Engineer: The target is a DUF2622 domain-containing protein from Paraburkholderia: MSRFITRVELYGTPSRQDYDNLHAAMEVRGFARTIRGDNGTVYKLPTATYYGEGLLTPEQVRQQAANAAFSVWNSCAVFTCEAMDSSWSGLELA

The starting antibody Fv, numbered sequentially along each chain: VH: QVQLLESGAELARPGASVKLSCKASGYDFGIYAMQWVRQRPGQGLEWIGAISAYSGDTRYSQKFKGKATLTADTSSSTASMQLSSLASEDSAVYYCARSAFILAYWGQGTSVTVSS VL: DIQMTQSPSSLSASLGGKVTITCKANQDINKFLAWYQHKPGKGPRLLIYYANTLLSGISSRFSGSGSGRDYSFSISNLEPEDAATYYCLQTNSASMTFGGGTKLEIK

Predicted complex (target, then binder):
Amino acid sequence: MSRFITRVELYGTPSRQDYDNLHAAMEVRGFARTIRGDNGTVYKLPTATYYGEGLLTPEQVRQQAANAAFSVWNSCAVFTCEAMDSSWSGLELA
Amino acid sequence: QVQLLESGAELARPGASVKLSCKASGYDFGIYAMQWVRQRPGQGLEWIGAISAYSGDTRYSQKFKGKATLTADTSSSTASMQLSSLASEDSAVYYCARSAFILAYWGQGTSVTVSS
Amino acid sequence: DIQMTQSPSSLSASLGGKVTITCKANQDINKFLAWYQHKPGKGPRLLIYYANTLLSGISSRFSGSGSGRDYSFSISNLEPEDAATYYCLQTNSASMTFGGGTKLEIK
Repeated sequence: MSRFITRVELYGTPSRQDYDNLHAAMEVRGFARTIRGDNGTVYKLPTATYYGEGLLTPEQVRQQAANAAFSVWNSCAVFTCEAMDSSWSGLELA
Repeated sequence: QVQLLESGAELARPGASVKLSCKASGYDFGIYAMQWVRQRPGQGLEWIGAISAYSGDTRYSQKFKGKATLTADTSSSTASMQLSSLASEDSAVYYCARSAFILAYWGQGTSVTVSS
Repeated sequence: DIQMTQSPSSLSASLGGKVTITCKANQDINKFLAWYQHKPGKGPRLLIYYANTLLSGISSRFSGSGSGRDYSFSISNLEPEDAATYYCLQTNSASMTFGGGTKLEIK
């Protein structure tokens, strides 16, 4: 089971509603806006940063995310990395 | 590990409402979305909609807008679907499935029978 | 909405044989296509995802192929437990769509 971090950026002048639409499209596809720490605490990820798990390659995960992003906005960047481990600071509790 | 346990069979009269539940275990309920699917007798599988347990955001198949209402309760790790204004066409088996990148984990199904 | 045309709707085959089922989408779905086995009284069982990737623990008698709009699924060396209804599912869009299903009977 591979773990992935994906970041999406909408280029141009997207509104808050455009980002809200992006989050909804991503979440129903298995891209969570939260991440679980070692002690079970759940944290909010930075905006348009998503966590997912699956039996996919980074390229397949990126393609899925790109499909979601393009359903909302026609000019975007999508970056996906397979995470061996993760570390963070300053995240709010979910 | 991951388990989705759906509520028991429902018998309802036309015009009534029912609420089906899907209790999740073995993962963080608030991280993933829940999908709902039905199968009418002798028919294929139909996608109903999805809900993000984290945000409460929903998407519905056009066919089920106004028929199905999806909710999620993170404190009980339970996703629910309310079916309103029931008709004989709503008699079916209803499934929940966890949204990851793939839909590998499914509930056992809840049978709904609408009869006069 | 993305429409999936699955064929055939039913077929009958002999033990040890091979069957092939197809799904055609009305637009490019970029290999975001899964195949499920469904038996009465049970939830659907995922066999193949991303058009051709076999889920861990699923027999290699099942296979998938295709790209763009045209996808195929095959079962070789048919066994009695393969009698079921099979569905494709596109997940290219958030509004997912099943194919119409193929009921497989084993003689």

Structures are modelled, and every gain, loss or tie in binding is computed rather than measured.

Light-chain Y50 packs on target Q60 and hydrogen-bonds to Q63. What's the binding outcome of Y50K?

Analyst: A large predicted reduction, with no reliable pose to inspect. A flexible, charged lysine may substitute poorly for a ring against these helix glutamines.

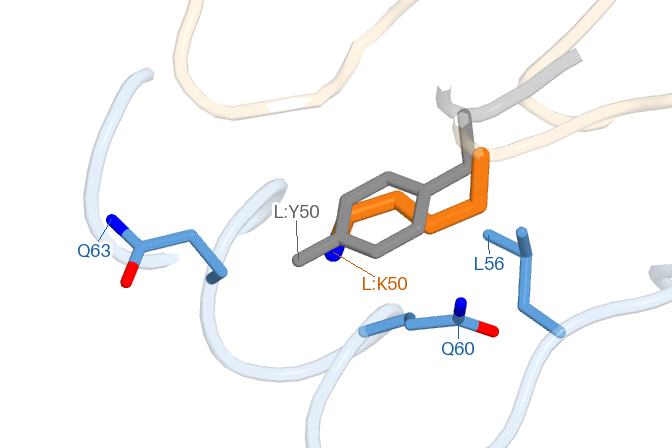
Light-chain Y50K near target L56, Q60 and Q63, with the old side chain gray, the new one orange and target residues blue. Dashes in these pictures mark polar contacts in a single prediction; the text follows the consensus of the predictions, so the two can differ.

Engineer: Heavy-chain A50 rests on target V28, A100 grazes R29, G30 and E53, and F101 nestles among F4, G30, F31, G52, E53, L56 and V61. Predict how A50E+A100P+F101I affects complex formation.

Analyst: It is predicted to be strongly disfavoured, leaving the pose uncertain. Losing the ring from that largely hydrophobic pocket could contribute, but no replacement is isolated.

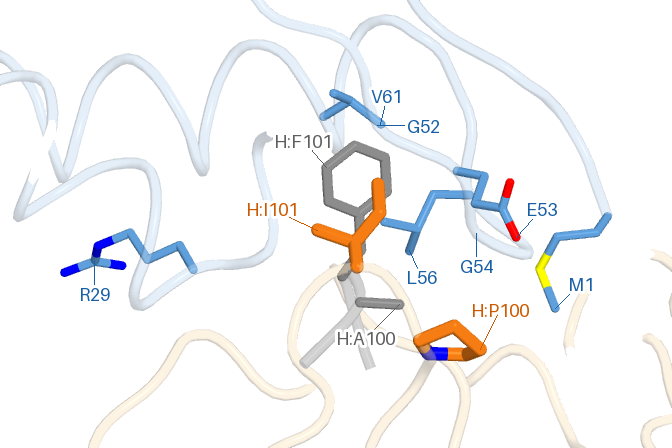
Heavy-chain F101I and A100P near target R29, E53, L56 and V61.

Engineer: Light-chain A94 only brushes target V28 and R29. Is A94Y likely to make the binder stickier?

Analyst: No, likely unchanged. Tyrosine packs on target A25 and V28, so there seems to be room but little reward.

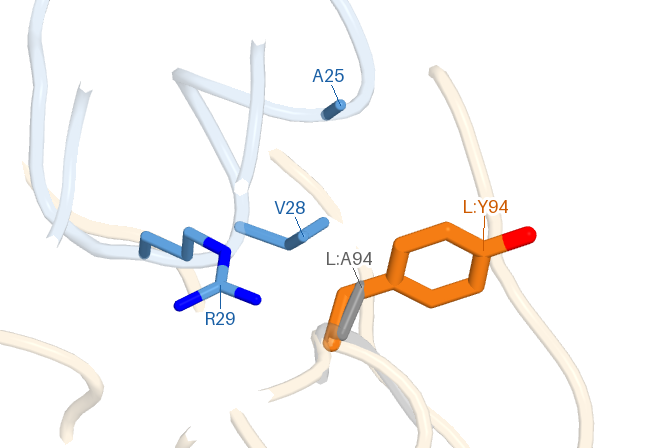
Light-chain A94Y near target A25, V28 and R29.

Engineer: Light-chain T91 skims target R29. Which binds more tightly, T91K or the baseline?

Analyst: The baseline, in the predictions. The lysine's backbone hydrogen-bonds to target Q64, while heavy-chain Y32 loses its bond to target E53. Positive charge may be unwelcome near the target's arginine.

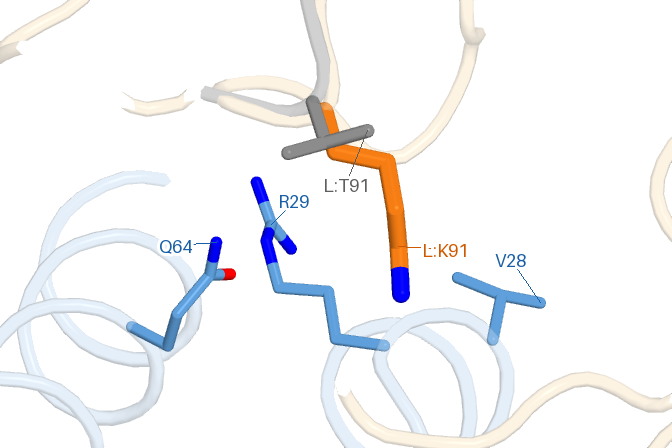
Light-chain T91K near target V28, R29 and Q64.

Engineer: Heavy-chain S52 hydrogen-bonds to target E27, light-chain F32 packs on Q63 and Q64, and light-chain Y50 meets Q60 and Q63. What does heavy-chain S52N with light-chain F32L+Y50F do to the complex?

Analyst: It is predicted to weaken it greatly, and no dependable pose emerges. These conservative-looking replacements disturb both ends of the site, and their effects can't be separated.

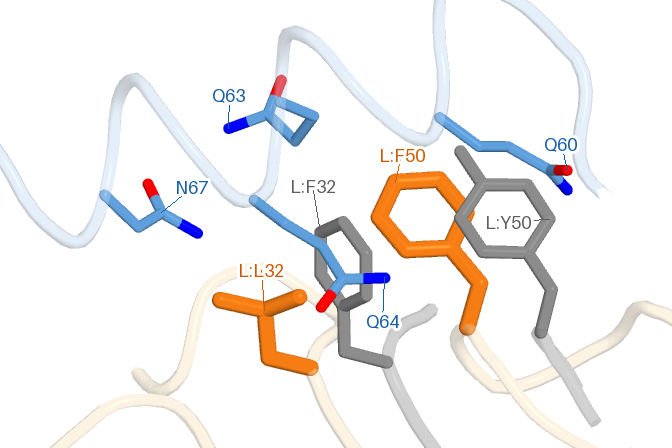
Light-chain F32L+Y50F near target Q60, Q63, Q64 and N67.

Engineer: Heavy-chain Y32 hydrogen-bonds to target E53. Is Y32L predicted to strengthen or weaken binding?

Analyst: Neither; predicted binding stays about the same. Leucine only brushes target G30, A32 and E53, while packing grows elsewhere. That hydrogen bond looks dispensable.

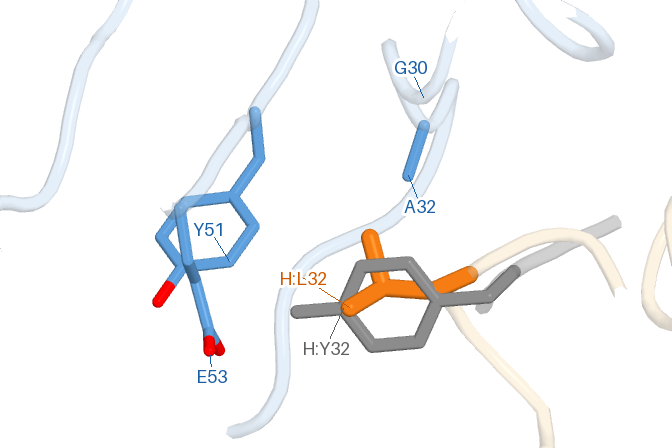
Heavy-chain Y32L near target G30, A32, Y51 and E53.

Engineer: Back at light-chain A94, which grazes target V28 and R29, what's the outcome of A94N?

Analyst: No meaningful predicted shift. Asparagine packs on target A25 and hydrogen-bonds to R29 and S71, while heavy-chain Y32 loses its E53 bond. The new bonds may merely replace bonds to water.

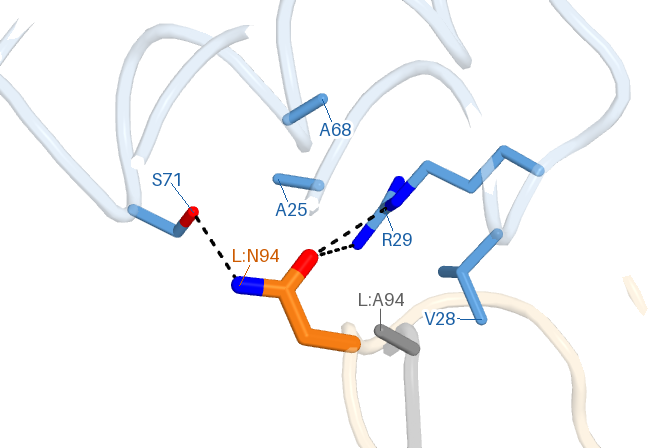
Light-chain A94N near target A25, R29 and S71.

Engineer: Light-chain Y50 still meets target Q60 and Q63. Predict the effect of Y50T on complex formation.

Analyst: It is predicted to be disfavoured. Threonine keeps the packing on target Q60 but not the Q63 bond, and light-chain Y49 loses contact with target L56. Taken with lysine, this suggests the broad ring matters.

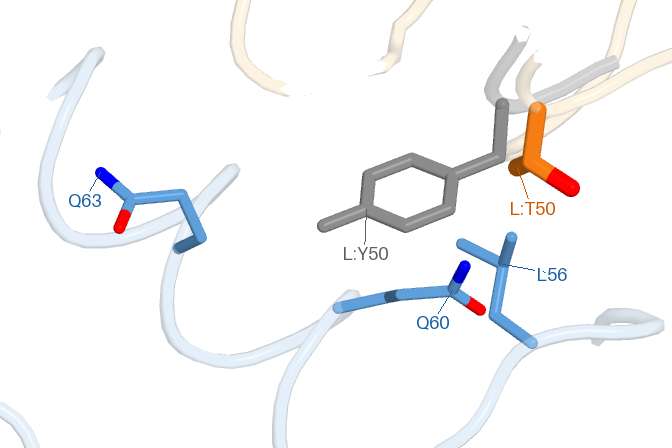
Light-chain Y50T near target L56, Q60 and Q63.

Engineer: Light-chain S93 has only a glancing contact with target R29. Is S93D likely to be stickier?

Analyst: Yes, likely stickier, and it becomes the baseline. Aspartate still only grazes R29, so longer-range charge attraction is a tentative explanation. Heavy-chain I31 and I102 gain packing on target Y51 and L56 respectively, and F101 trades target F4 for G54. Hydrogen bonds from heavy-chain S52 and light-chain Y49 disappear.

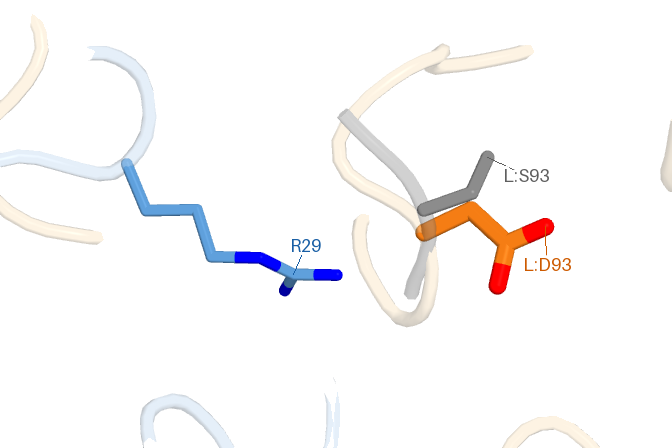
Light-chain S93D near target R29.

Engineer: Heavy-chain A50 rests on target V28, heavy-chain S99 skims V28, R29 and G30, and light-chain F32 covers Q60, Q63 and Q64. Which binds more tightly, the baseline or heavy-chain A50G+S99V with light-chain F32Q?

Analyst: The baseline, by a wide predicted margin. Glycine scarcely reaches target V28, valine packs on R29 and G30, and glutamine packs on and hydrogen-bonds to Q64 alone. Thinner coverage of the helices may contribute.

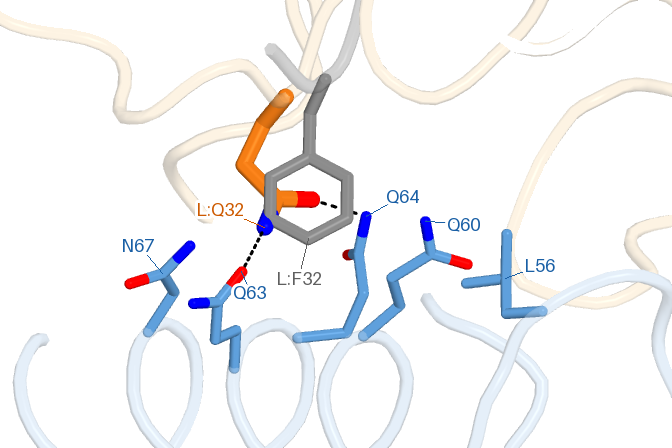
Light-chain F32Q near target Q60, Q63 and Q64.

Engineer: Heavy-chain S99 and light-chain F32 retain those contacts, and heavy-chain F101 fills its pocket, its backbone bonded to target R29. What does heavy-chain S99R+F101M with light-chain F32G do to the complex's strength?

Analyst: It weakens it sharply in the predictions, with no trustworthy pose. Two rings vanish and an arginine arrives near target R29; any of these could be costly.

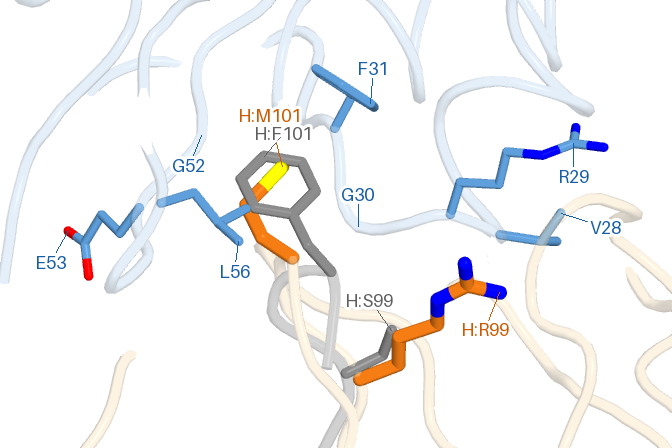
Heavy-chain F101M+S99R near target R29, F31, E53 and L56.

Engineer: Heavy-chain D28 forms a salt bridge with target R36, heavy-chain D57 touches A24 near the like-charged E27, and light-chain Y49 packs on target L55 and L56. Does heavy-chain D28N+D57K with light-chain Y49F strengthen or weaken binding?

Analyst: Neither; predicted binding holds about level. Asparagine hydrogen-bonds to target R36, lysine and phenylalanine keep the old packing, and heavy-chain S52 regains its E27 bond. Relieved repulsion might offset the lost salt bridge.

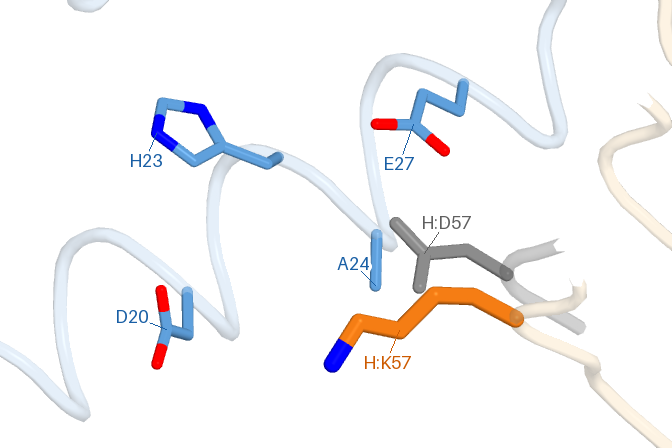
Heavy-chain D57K near target D20, H23, A24 and E27.

Engineer: Heavy-chain A100 lightly touches target E53 and G54. What's the outcome of A100D?

Analyst: A predicted reduction. Aspartate grazes target E53, probably with some repulsion. Elsewhere, packing on target A24, V28 and Q60 is reduced, despite new hydrogen bonds to E27 and R29.

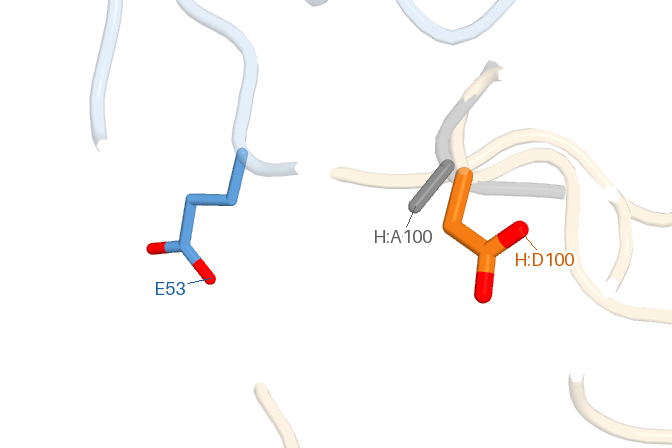
Heavy-chain A100D near target E53.

Engineer: Heavy-chain D28 pairs with target R36, Y32 packs on and bonds to E53, and I102 lies against target L55 and L56. Predict how D28T+Y32H+I102V affects complex formation.

Analyst: It is predicted to be favoured, so all three replacements join the baseline. Threonine packs on and hydrogen-bonds to target R36, histidine packs on E53, and valine just brushes L55. Heavy-chain A100 and Y105 now reach target M1, and light-chain Y49 regains its bond to the target L55 backbone. Smaller side chains may allow closer seating, though none earns individual credit.

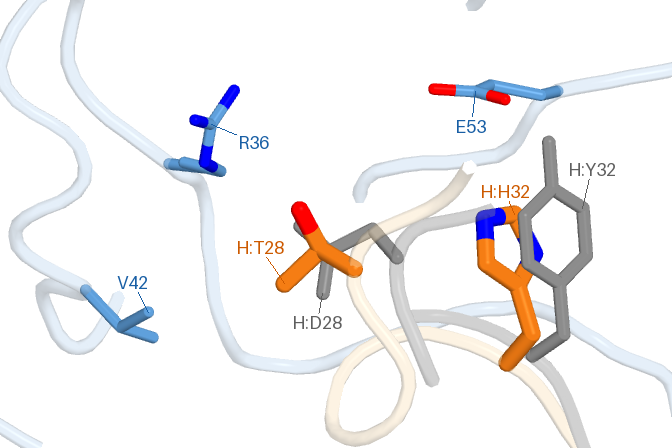
Heavy-chain D28T+Y32H near target R36, V42 and E53.

Engineer: Heavy-chain A100 now touches target M1, F101 occupies its pocket, and light-chain F32 spans target Q60, Q63 and Q64. Is heavy-chain A100F+F101L with light-chain F32S likely to be stickier?

Analyst: No, likely much less sticky. The new phenylalanine takes over much of the pocket, leucine packs partly toward target R29 and Q64, and serine only hydrogen-bonds to Q64. Heavy-chain T28 and H32 lose their packing. Refilling the pocket apparently cannot make up for the other changes.

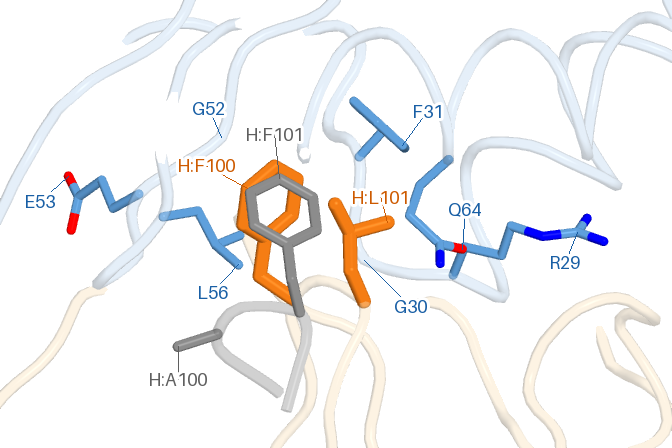
Heavy-chain F101L+A100F near target R29, F31, L56 and Q64.

Engineer: Heavy-chain D57 still touches target A24, close to E27. Which binds more tightly, D57Y or the baseline?

Analyst: The D57Y variant is predicted to, and it becomes the baseline. Tyrosine packs on target H23, A24 and E27, heavy-chain S52 bonds to E27 again, and heavy-chain V102 packs on target L55. The ring probably both covers the helix and relieves repulsion. Lysine also removed the negative charge, in a combined variant, but gave no extra packing or net gain.

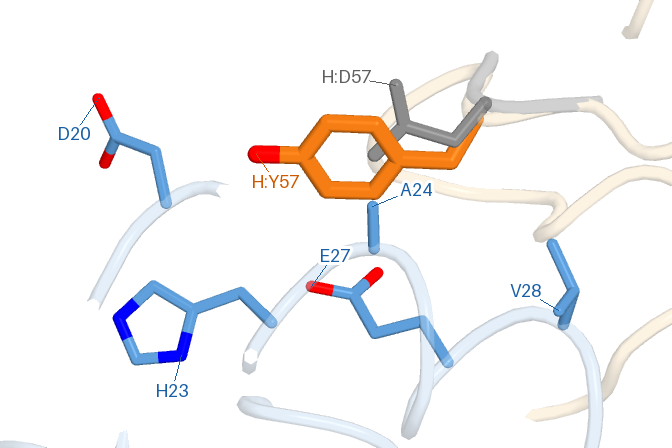
Heavy-chain D57Y near target H23, A24 and E27.

Engineer: Which design is best overall?

Analyst: The one carrying light-chain S93D and heavy-chain D28T+Y32H+D57Y+I102V, predicted to bind far better than the start, with a confidently modelled interface: VH: QVQLLESGAELARPGASVKLSCKASGYTFGIHAMQWVRQRPGQGLEWIGAISAYSGYTRYSQKFKGKATLTADTSSSTASMQLSSLASEDSAVYYCARSAFVLAYWGQGTSVTVSS VL: DIQMTQSPSSLSASLGGKVTITCKANQDINKFLAWYQHKPGKGPRLLIYYANTLLSGISSRFSGSGSGRDYSFSISNLEPEDAATYYCLQTNDASMTFGGGTKLEIK

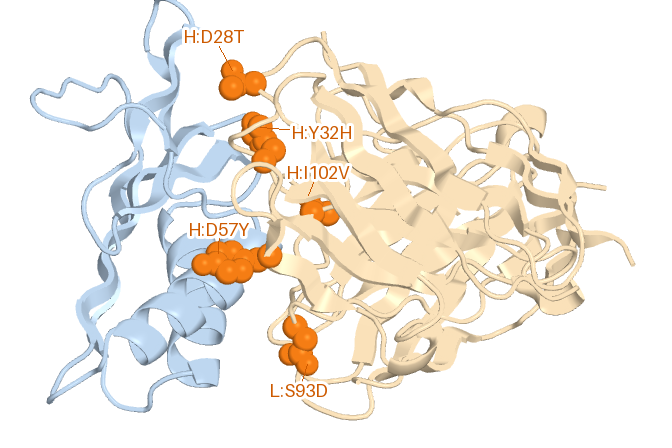
The final complex, with the target pale blue, the binder pale orange and side chains differing from the start as orange spheres.

Engineer: What does this target want from a binder?

Analyst: The predictions favor aromatic coverage. Heavy-chain F101 fills the pocket around target F4, F31, L56 and V61, and light-chain F32 and Y50 cover the helix bearing Q60, Q63 and Q64. Every variant replacing one of these fares worse, though only Y50 is changed alone. Heavy-chain Y57 covers the helix at target H23 to E27, and light-chain Y49 packs on target L55 and L56.

Around those rings, the predictions favor small hydroxyl side chains at heavy-chain 52 and 55 for target E27, and aspartate at light-chain 93 near target R29. Heavy-chain T28, H32 and V102 are favored as a set, while light-chain 94 tolerates varied side chains without gain. They disfavor negative charge at heavy-chain 57 or 100, beside target glutamates, lysine at light-chain 50 or 91, and giving up a broad ring contact for a lone hydrogen bond.